A binder for this site on a bacterial DUF2147 domain-containing protein had to cover a largely hydrophobic loop with exposed backbone groups, next to strands carrying a tyrosine, a lysine and an arginine. Nonpolar surface, hydrogen-bonding groups and positive charge all had to be accommodated in one small patch. Nothing was measured at the bench: all structures and effects on binding were computed predictions.

Target sequence: MIKSALTLSLGLLSLAAHAQMSPVGLWRSIDDESKQPKAEIRISQNAAGGLSGVVERSLQNNPNTEPNCNLCTDDRKDKPKIGMEIIRGGQQSDGKAVWEGGKILDPENGKNYSLRLTPIDGGKKLEVRGFIGAPILGRTQTWIRVQ

Starting minibinder, 73 residues: EDEDEDEDELEDEEENASVRVLIQALEELRDEDPDAKPEDVLRKFGFSEKRLKEPQTRRVIRRLNRYLAANAQ

Computed backbone of the complex, before any changes:
């Protein structure tokens, strides 16, 4: 019987180092106006390097909040906001800790934005820049790593 | 106002990309609300009243208004 705990240990160390300066992980989003936590978003990466971000839970407890993305215009129209994939795509820029080319959906207004993600502070924070067309007309949020 | 403002009226490729996306969004909104203004489009993209006053945003709004004037409906 050939069981190699050594291979698992080496793989885990490599993944942990990548996760620190990587958008992969569980993140707490912060509203840039109210400075209050909004949601927890889990970002994962497929074999091709593309990103997927899913809202795992809401941190806002407003009973009047619409639970579905009724303003979405694509495959997410009228779907629950919790569990929704809001980040799609993106690739790491060569030689940089920056991910570009993806999209982020705002489930509150149903709009997709071009997305740039930059891990900062040793991977403890994520700069999330959503923009219309190009970064010059954009807004940056800082998300806090949970996992 | 500094001396670079006249040269800032020359469009750059990044601002052009933003304007192209917003022209399409503006046309879509005006199909439903013919009186919709560029500011209304930006508000639907989550722009606060403070952000609407930022210089780069004001330049984009001016370009959208020029588009509307050139394509009067």
């Amino acid at each position: 019987m050939i069981k190699s705990a050594l291979t698992l240990s080496l793989g885990l160390l490599s993944l942990a180092a990548h996760a620190q300066m990587s958008p992969v992980g569980l993140w707490r989003s912060i509203d840039d106006e109210s400075k209050q936590p909004k949601a927890e978003i889990r970002i994962s990466q497929n074999a091709a390097g593309g990103l997927s971000g899913v809202v795992e839970r809401s941190l806002q407890n407003n009973p009047n909040t619409e639970p579905n993305c009724n303003l979405c215009t694509d495959d997410r129209k009228d779907k629950p906001k919790i569990g929704m994939e809001i980040i799609r795509g993106g690739q790491q820029s060569d030689g940089k800790a920056v991910w570009e080319g993806g999209k982020i959906l705002d489930p509150e207004n149903g709009k997709n934005y071009s997305l740039r993600l930059t891990p900062i502070d040793g991977g403890k924070k994520l700069e999330v820049r959503g923009f219309i067309g190009a970064p010059i007309l954009g807004r940056t949020q800082t998300w806090i790593r949970v996992q | 106002e500094d001396e670079d403002e006249d040269e800032d009226e020359l469009e750059d490729e990044e601002e052009n990309a933003s304007v192209r996306v917003l022209i399409q969004a503006l046309e879509e909104l005006r199909d439903e609300d013919p009186d919709a203004k560029p500011e209304d489009v930006l508000r639907k993209f989550g722009f606060s009243e403070k952000r609407l006053k930022e210089p780069q945003t004001r330049r984009v709004i001016r370009r959208l208004n020029r588009y509307l004037a050139a394509n009067a409906q």

In the starting model, binder Val21, Leu22, Phe45 and Phe47 gathered around target Ile132, while binder Ser18 hydrogen-bonded to its backbone. Binder Glu14, Ala17 and Val60 covered other parts of the same loop, and the end of binder helix 2 reached target Asn109, Lys111 and Tyr113. Each mutant was compared with the parent sequence, meaning the best design up to that point.

The first mutant, E15N/R51D, changed binder Glu15, which grazed target Ile136, and binder Arg51, which lay against the similarly charged target Arg139. The predicted effect was about neutral, and the parent sequence was kept. Asn15 and Asp51 retained those partners, and binder Thr57 settled against target Leu137. Reversing the charge beside an arginine might have been expected to help, and the contacts did not explain why it made no difference.

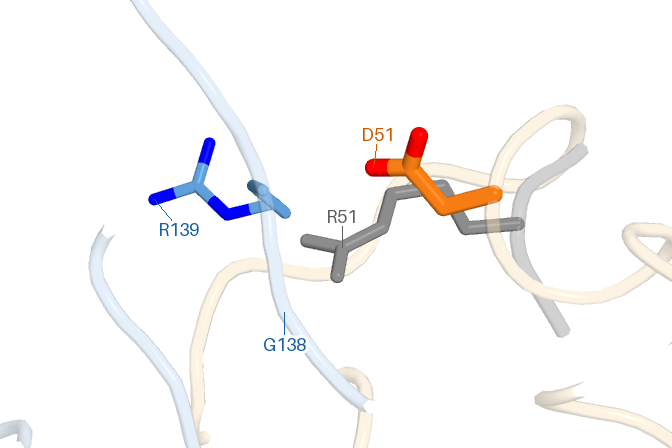
R51D beside target Gly138 and Arg139, with the old side chain in gray, the new one in orange and target residues in blue. Throughout, dashed lines are the polar contacts of just the one model drawn; some don't hold up in repeat predictions, and the text doesn't count them.

E15Y/F47M replaced the same peripheral glutamate and binder Phe47, a loop residue resting on target Ile132. Predicted binding was weaker, so neither edit was retained. The mutant could not be placed reliably on the target. A flexible methionine may have been a poor substitute for a rigid ring, although the tyrosine could also have contributed.

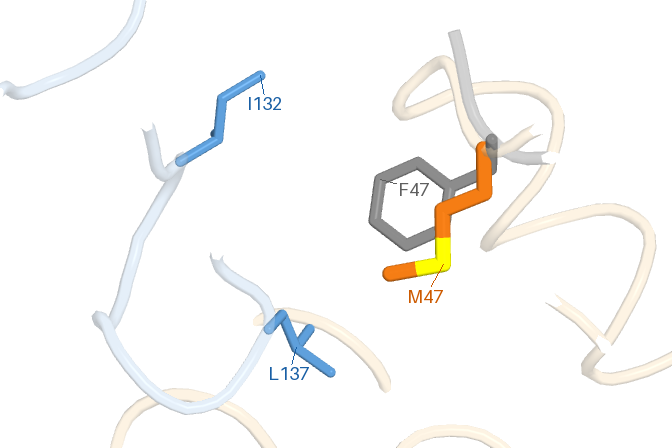
F47M near target Ile132 and Leu137.

In D12S/K44E/F45G/R51L, the most extensively engaged residue was Phe45 in binder helix 2, which contacted target Lys111, Tyr113 and Ile132. The backbone of binder Lys44 hydrogen-bonded to target Asn109, while Asp12 skimmed target Ile136 and Arg51 met target Arg139. The combination was predicted to be damaging and was dropped. No dependable binding geometry emerged, plausibly because glycine removed a large hydrophobic side chain and loosened the helix.

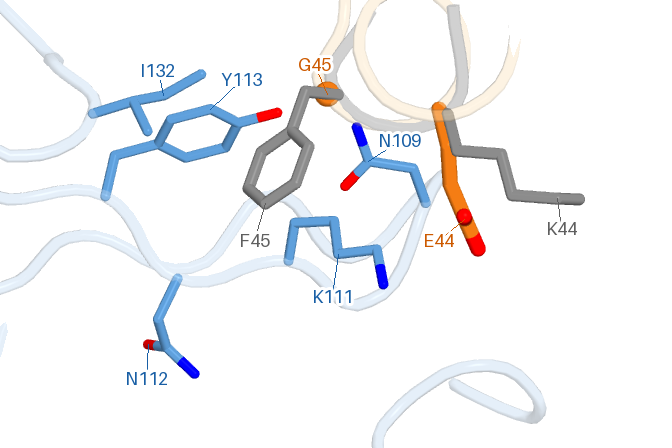
F45G and K44E laid onto the parent pose, near target Asn109, Lys111, Tyr113 and Ile132.

A17K/K44G altered Ala17 in binder helix 1, which sat against target Gly133, and Lys44, with its backbone bond to target Asn109. The predicted effect was negative, leaving the parent sequence in place. With the docking uncertain, there were no contacts to show whether either edit or only their combination was responsible.

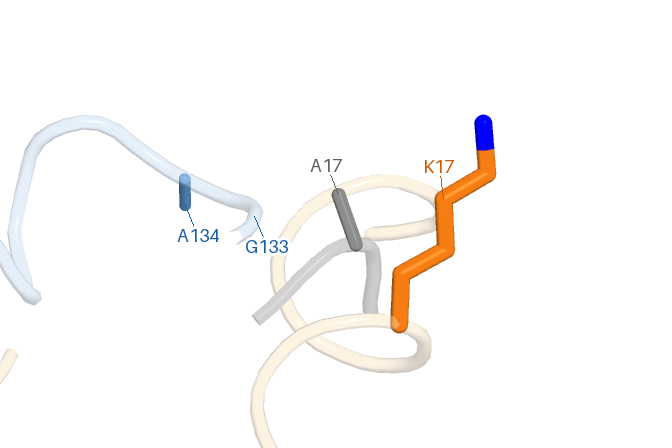
A17K beside target Gly133 and Ala134.

E15Q/S18R paired an edit at the rim, near target Ile136, with one at binder Ser18, which bonded to the backbone of target Ile132 and touched target Leu137. This mutant had weaker predicted binding and was set aside. Its position on the target was unresolved. Arginine was probably too long to reproduce serine's close approach to the loop backbone.

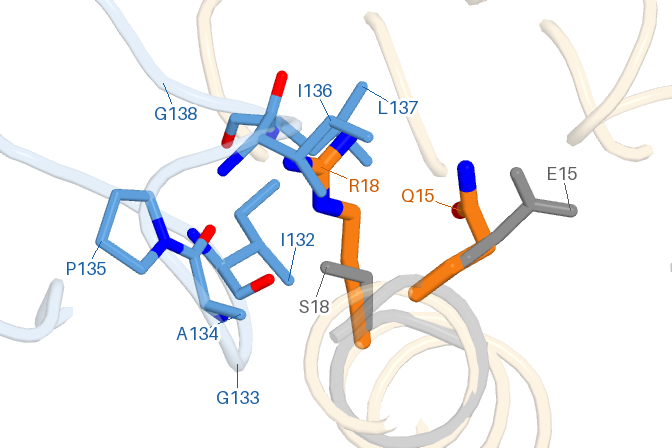
S18R and E15Q superimposed on the parent pose, along target Ile132 to Gly138.

L42K/S48N changed Leu42 in binder helix 2, in marginal contact with target Ile132, and binder loop residue Ser48, which had no consistent partner. The pair was predicted to be damaging and was not kept. The model found no convincing complex. One possibility was that the leucine supported the binder's hydrophobic core, where a charge would be costly.

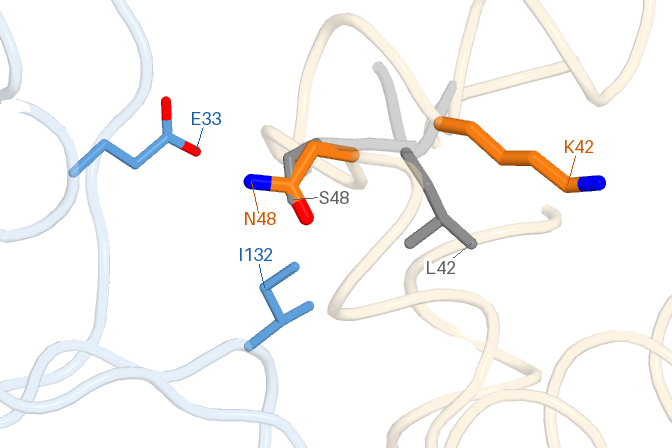
S48N and L42K laid onto the parent pose, with target Glu33 and Ile132.

E14Q/A17K/L22F/L42H spanned much of the face that met the loop. Binder Glu14 had touched target Ala134 and Ile136, Ala17 had met target Gly133, and Leu22 and, more faintly, Leu42 had reached target Ile132. Predicted binding weakened, and the parent sequence stood. No trustworthy pose was obtained. Replacing both leucines may have distorted the seat for the target isoleucine, but the four edits could not be separated.

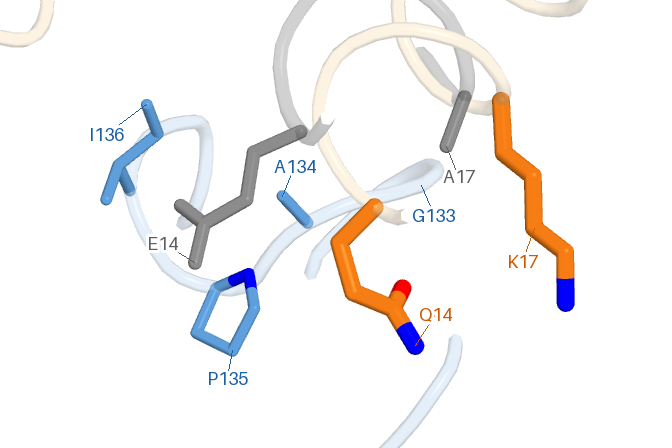
E14Q and A17K alongside target Gly133, Ala134, Pro135 and Ile136.

E15W/L22F put aromatic rings at two helix 1 positions, where Glu15 had brushed target Ile136 and Leu22 had pressed on target Ile132. Its predicted effect was negative, and it was discarded. The binding mode was again uncertain. Its sharing L22F with the preceding mutant suggested limited room at position 22, though neither isolated that edit.

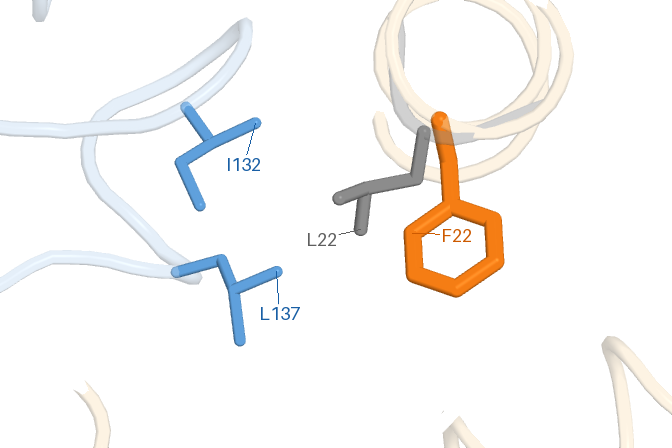
L22F overlaid on the parent pose, beside target Ile132 and Leu137.

V21N/F45S replaced two binder residues flanking target Ile132, of which Phe45 also lay against target Lys111 and Tyr113. The edits were predicted to be damaging and went no further. No reliable interface remained to inspect. Asparagine and serine would probably have offered little nonpolar surface to the isoleucine while paying a price for leaving water.

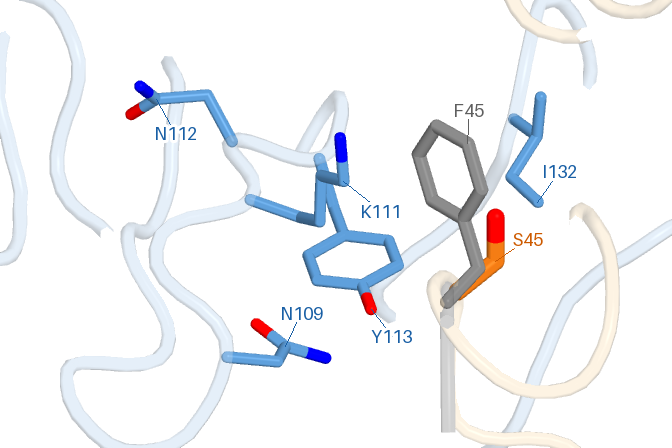
F45S placed on the parent pose, near target Lys111, Tyr113 and Ile132.

K44Q/F45D edited the neighbouring binder residues whose backbones bonded to target Asn109 and Tyr113, exchanging the Phe45 ring for an acid. Binding was predicted to be weaker, so the parent sequence stayed. The mutant had no well-defined placement. Any attraction to target Lys111 seemingly could not repay the loss of the ring and the partial burial of a carboxylate.

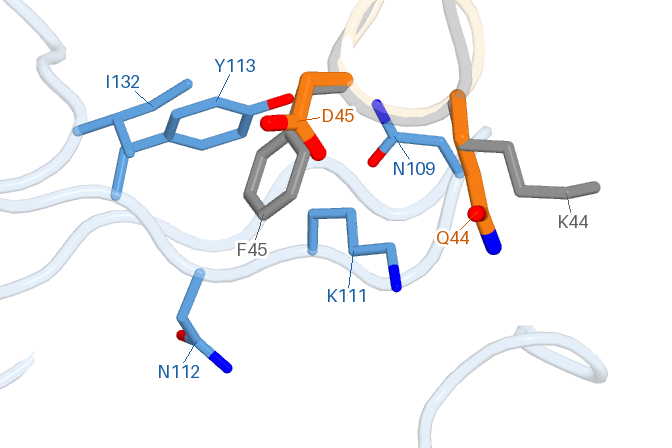
F45D and K44Q laid onto the parent pose, with target Asn109, Lys111, Tyr113 and Ile132.

E15F/S18W/F45D/R51D changed binder Ser18 and Phe45, both engaged with target Ile132, along with Glu15 near target Ile136 and Arg51 beside target Arg139. The predicted effect was negative, and none of the edits advanced. The complex could not be modelled with confidence. Bulk at position 18 and charge at position 45 were the likeliest causes, in line with earlier mutants.

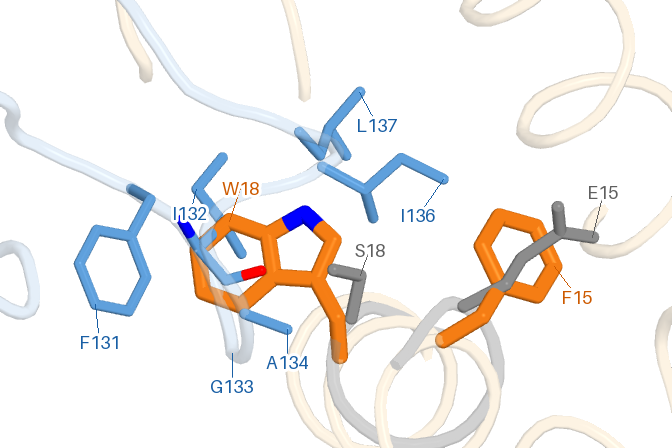
S18W and E15F superimposed on the parent pose, near target Phe131, Ile132, Ile136 and Leu137.

A25E/T57V changed Ala25 in binder helix 1, which had no stable target contact, and Thr57 in helix 4, which only skimmed target Leu137. Predicted binding was stronger, and this mutant became the parent sequence. Glu25 formed a salt bridge with target Lys111 and Val57 nestled against target Leu137, although binder Arg51 lost its packing with target Arg139. Either edit could have helped: one supplied a complementary charge, and the other swapped a hydroxyl for a methyl beside a leucine.

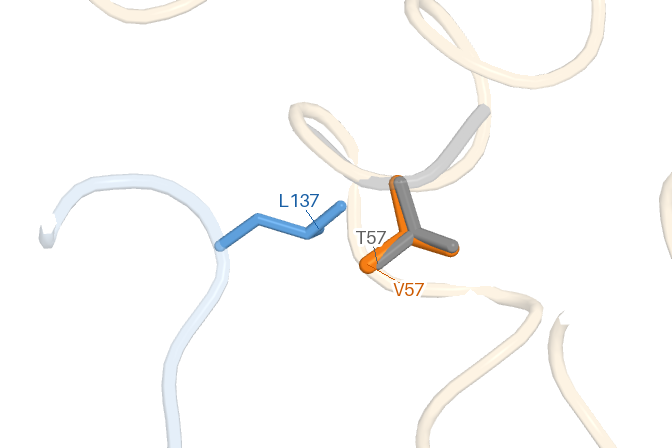
T57V next to target Leu137.

E14Q/F45W replaced binder Glu14, then resting on target Ala134, and Phe45, still against target Lys111, Tyr113 and Ile132. The pair was predicted to be advantageous and was carried forward. Trp45 preserved those contacts and the backbone bond to target Tyr113, and also reached target Asn112. Gln14 only brushed the loop. The broader ring probably covered the strand better, though the glutamine's share was unknown.

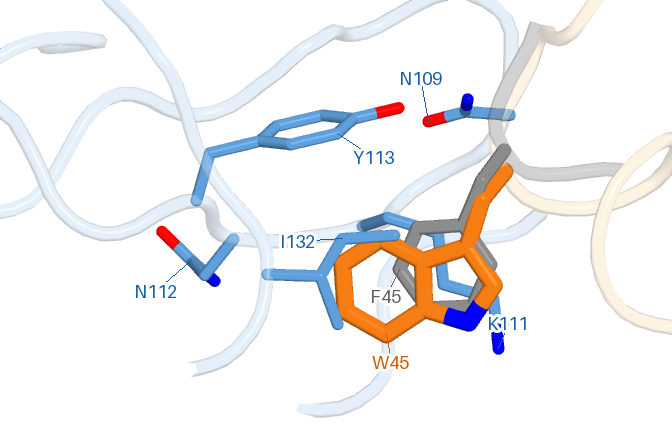
F45W among target Asn109, Lys111, Asn112, Tyr113 and Ile132.

D12T/V21A/K44G/R51Q came next. Binder Asp12 had no lasting contact, Val21 touched target Ile132, and Lys44 bonded to target Asn109. In this parent's model, Arg51 lay against target Arg139 and hydrogen-bonded to the backbone of target Gly138. The predicted effect was positive, and all four edits entered the parent sequence. Ala21 still met the isoleucine, Gly44 kept the backbone bond, Thr12 stayed free and Gln51 only grazed the target arginine. Reduced charge repulsion or a closer fit from smaller side chains could have contributed. K44G had earlier appeared in a mutant with weaker predicted binding, so the surrounding sequence evidently mattered.

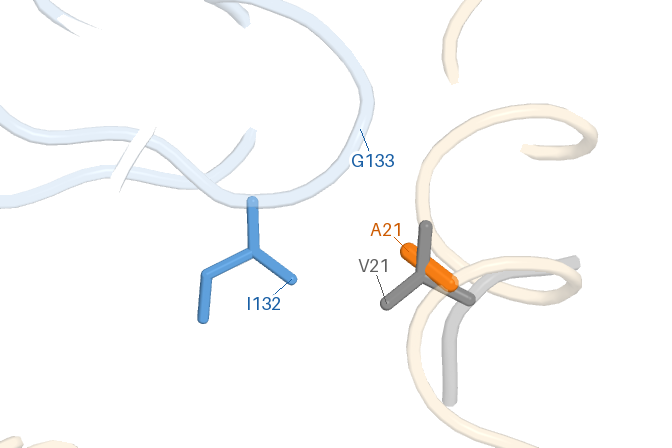
V21A beside target Ile132 and Gly133.

E25Q/F47L altered binder Glu25, the salt-bridge partner of target Lys111, and Phe47, which by now spanned target Ile132, Leu137, Gly138 and Arg139. Predicted binding was far weaker, and the mutant was rejected. Gln25 hardly reached the lysine, and Leu47 had no persistent contact. Binder Gln14 and Gly46 lost hydrogen bonds to target Ile136 and Arg139, and Ala21 left target Ile132, although Ser18 gained a bond to the backbone of target Ala134. Removing the charge and the ring together appeared to shift the whole interface.

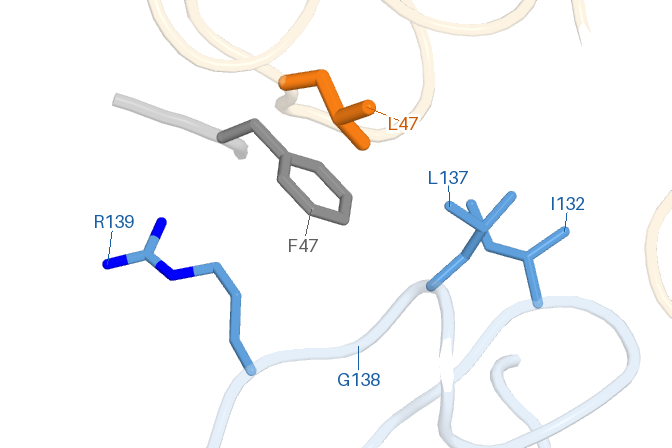
F47L with target Ile132, Leu137, Gly138 and Arg139.

N16R/A17K changed binder Asn16, which had no regular partner, and Ala17, now in only faint contact with target Gly133 and Ala134. These edits were predicted to be advantageous and were adopted. Lys17 lay along both target residues, binder Ser18 added a bond to the backbone of target Ala134, and Arg16 remained unengaged. The lysine's methylenes may have covered the loop better, or the new positive charges may have steadied the acidic helix. The earlier setbacks involving A17K had come with different accompanying edits and a different parent sequence.

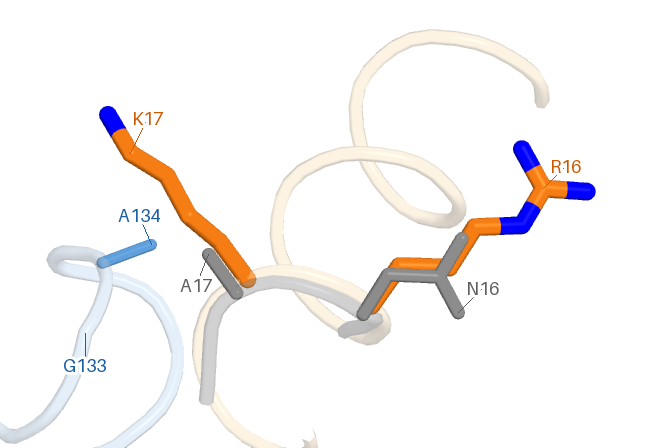
A17K and N16R near target Gly133 and Ala134.

In E11M/K17R/W45F/Q56A, binder Glu11 and Gln56 had both touched target Ile136, Lys17 had covered target Gly133 and Ala134, and Trp45 had met target Lys111, Tyr113 and Ile132. The predicted effect was strongly negative, so the parent sequence was retained. Met11 disengaged and Arg17 only skimmed target Gly133, while binder Gln14 lost target Ile136 and Ala21 lost target Ile132. Ala56 and Phe45 kept their packing partners, but the latter's backbone bond moved from target Tyr113 to Arg139. Helix 1 seemed to have loosened from the loop, with no single edit identifiable as the cause.

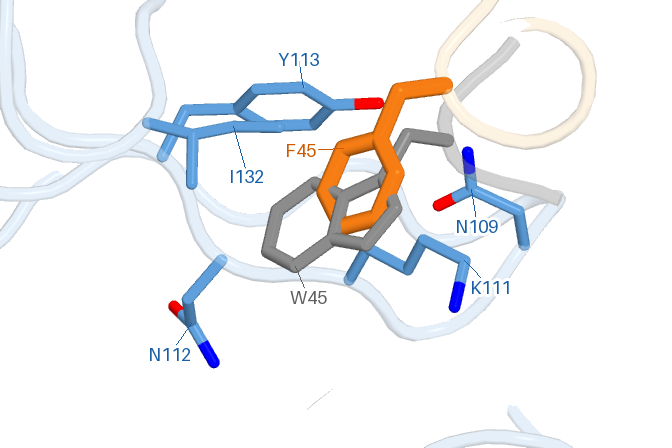
W45F near target Lys111, Tyr113 and Ile132.

G44Y/F47L replaced binder Gly44, backbone-bonded to target Asn109, and Phe47, which lay across target Ile132 and Leu137 to Arg139. It was predicted to be severely damaging and was not taken up. No credible docking emerged. Every mutant lacking the Phe47 ring had fared worse, which pointed to that loss, though tyrosine might also have disfavoured a backbone shape that glycine allowed.

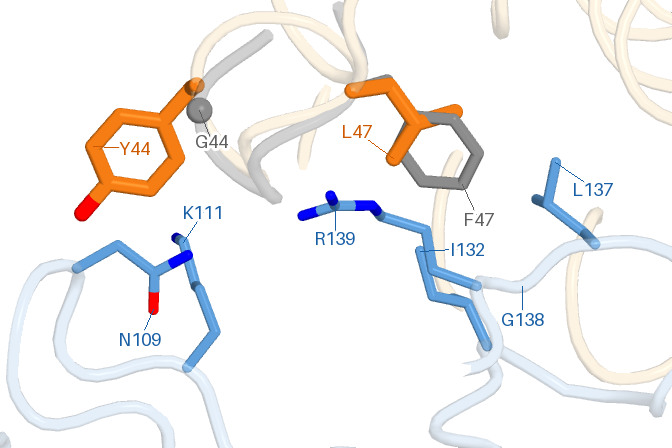
F47L and G44Y laid onto the parent pose, with target Asn109, Ile132, Leu137 and Arg139.

The best design overall was the one reached with N16R/A17K. It carried D12T/E14Q/N16R/A17K/V21A/A25E/K44G/F45W/R51Q/T57V, and its predicted binding was far stronger than that of the start, with a confidently modelled interface.

Final sequence: EDEDEDEDELETEQERKSVRALIQELEELRDEDPDAKPEDVLRGWGFSEKQLKEPQVRRVIRRLNRYLAANAQ

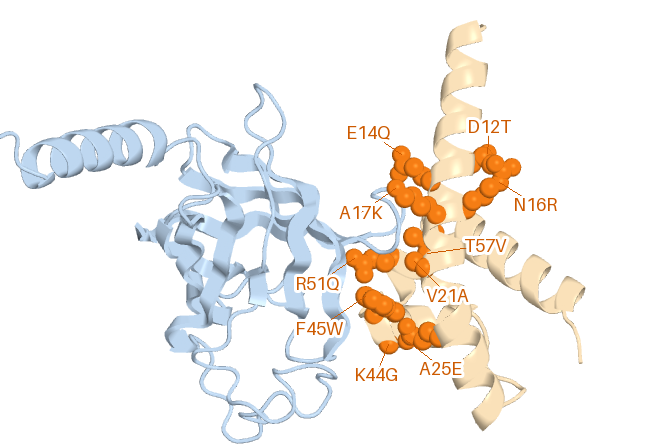
The final complex, with the target in pale blue, the binder in pale orange and side chains that differ from the start as orange spheres.

The predictions favored a hydrophobic cradle for target Ile132 and Leu137, built from aromatic rings at binder positions 45 and 47, leucines at 22 and 42, and small nonpolar residues at 21 and 57. The best combination had Trp45 against target Lys111 and Tyr113, and Phe47 reaching target Arg139. Around this core, they favored a small hydrogen-bonding Ser18, an acid at 25 for target Lys111, and Glu11, Gln14, Lys17 and Gln56 along the target loop. Binder positions 44 to 46 supplied backbone hydrogen bonds, and position 51 did not need a positive charge.

Because edits always came in groups, these preferences remained inferences. The predictions argued against small or polar replacements at binder position 45, loss of the ring at 47, bulky residues at 18 or 22, polar residues at 21 or 42, and neutralizing Glu25.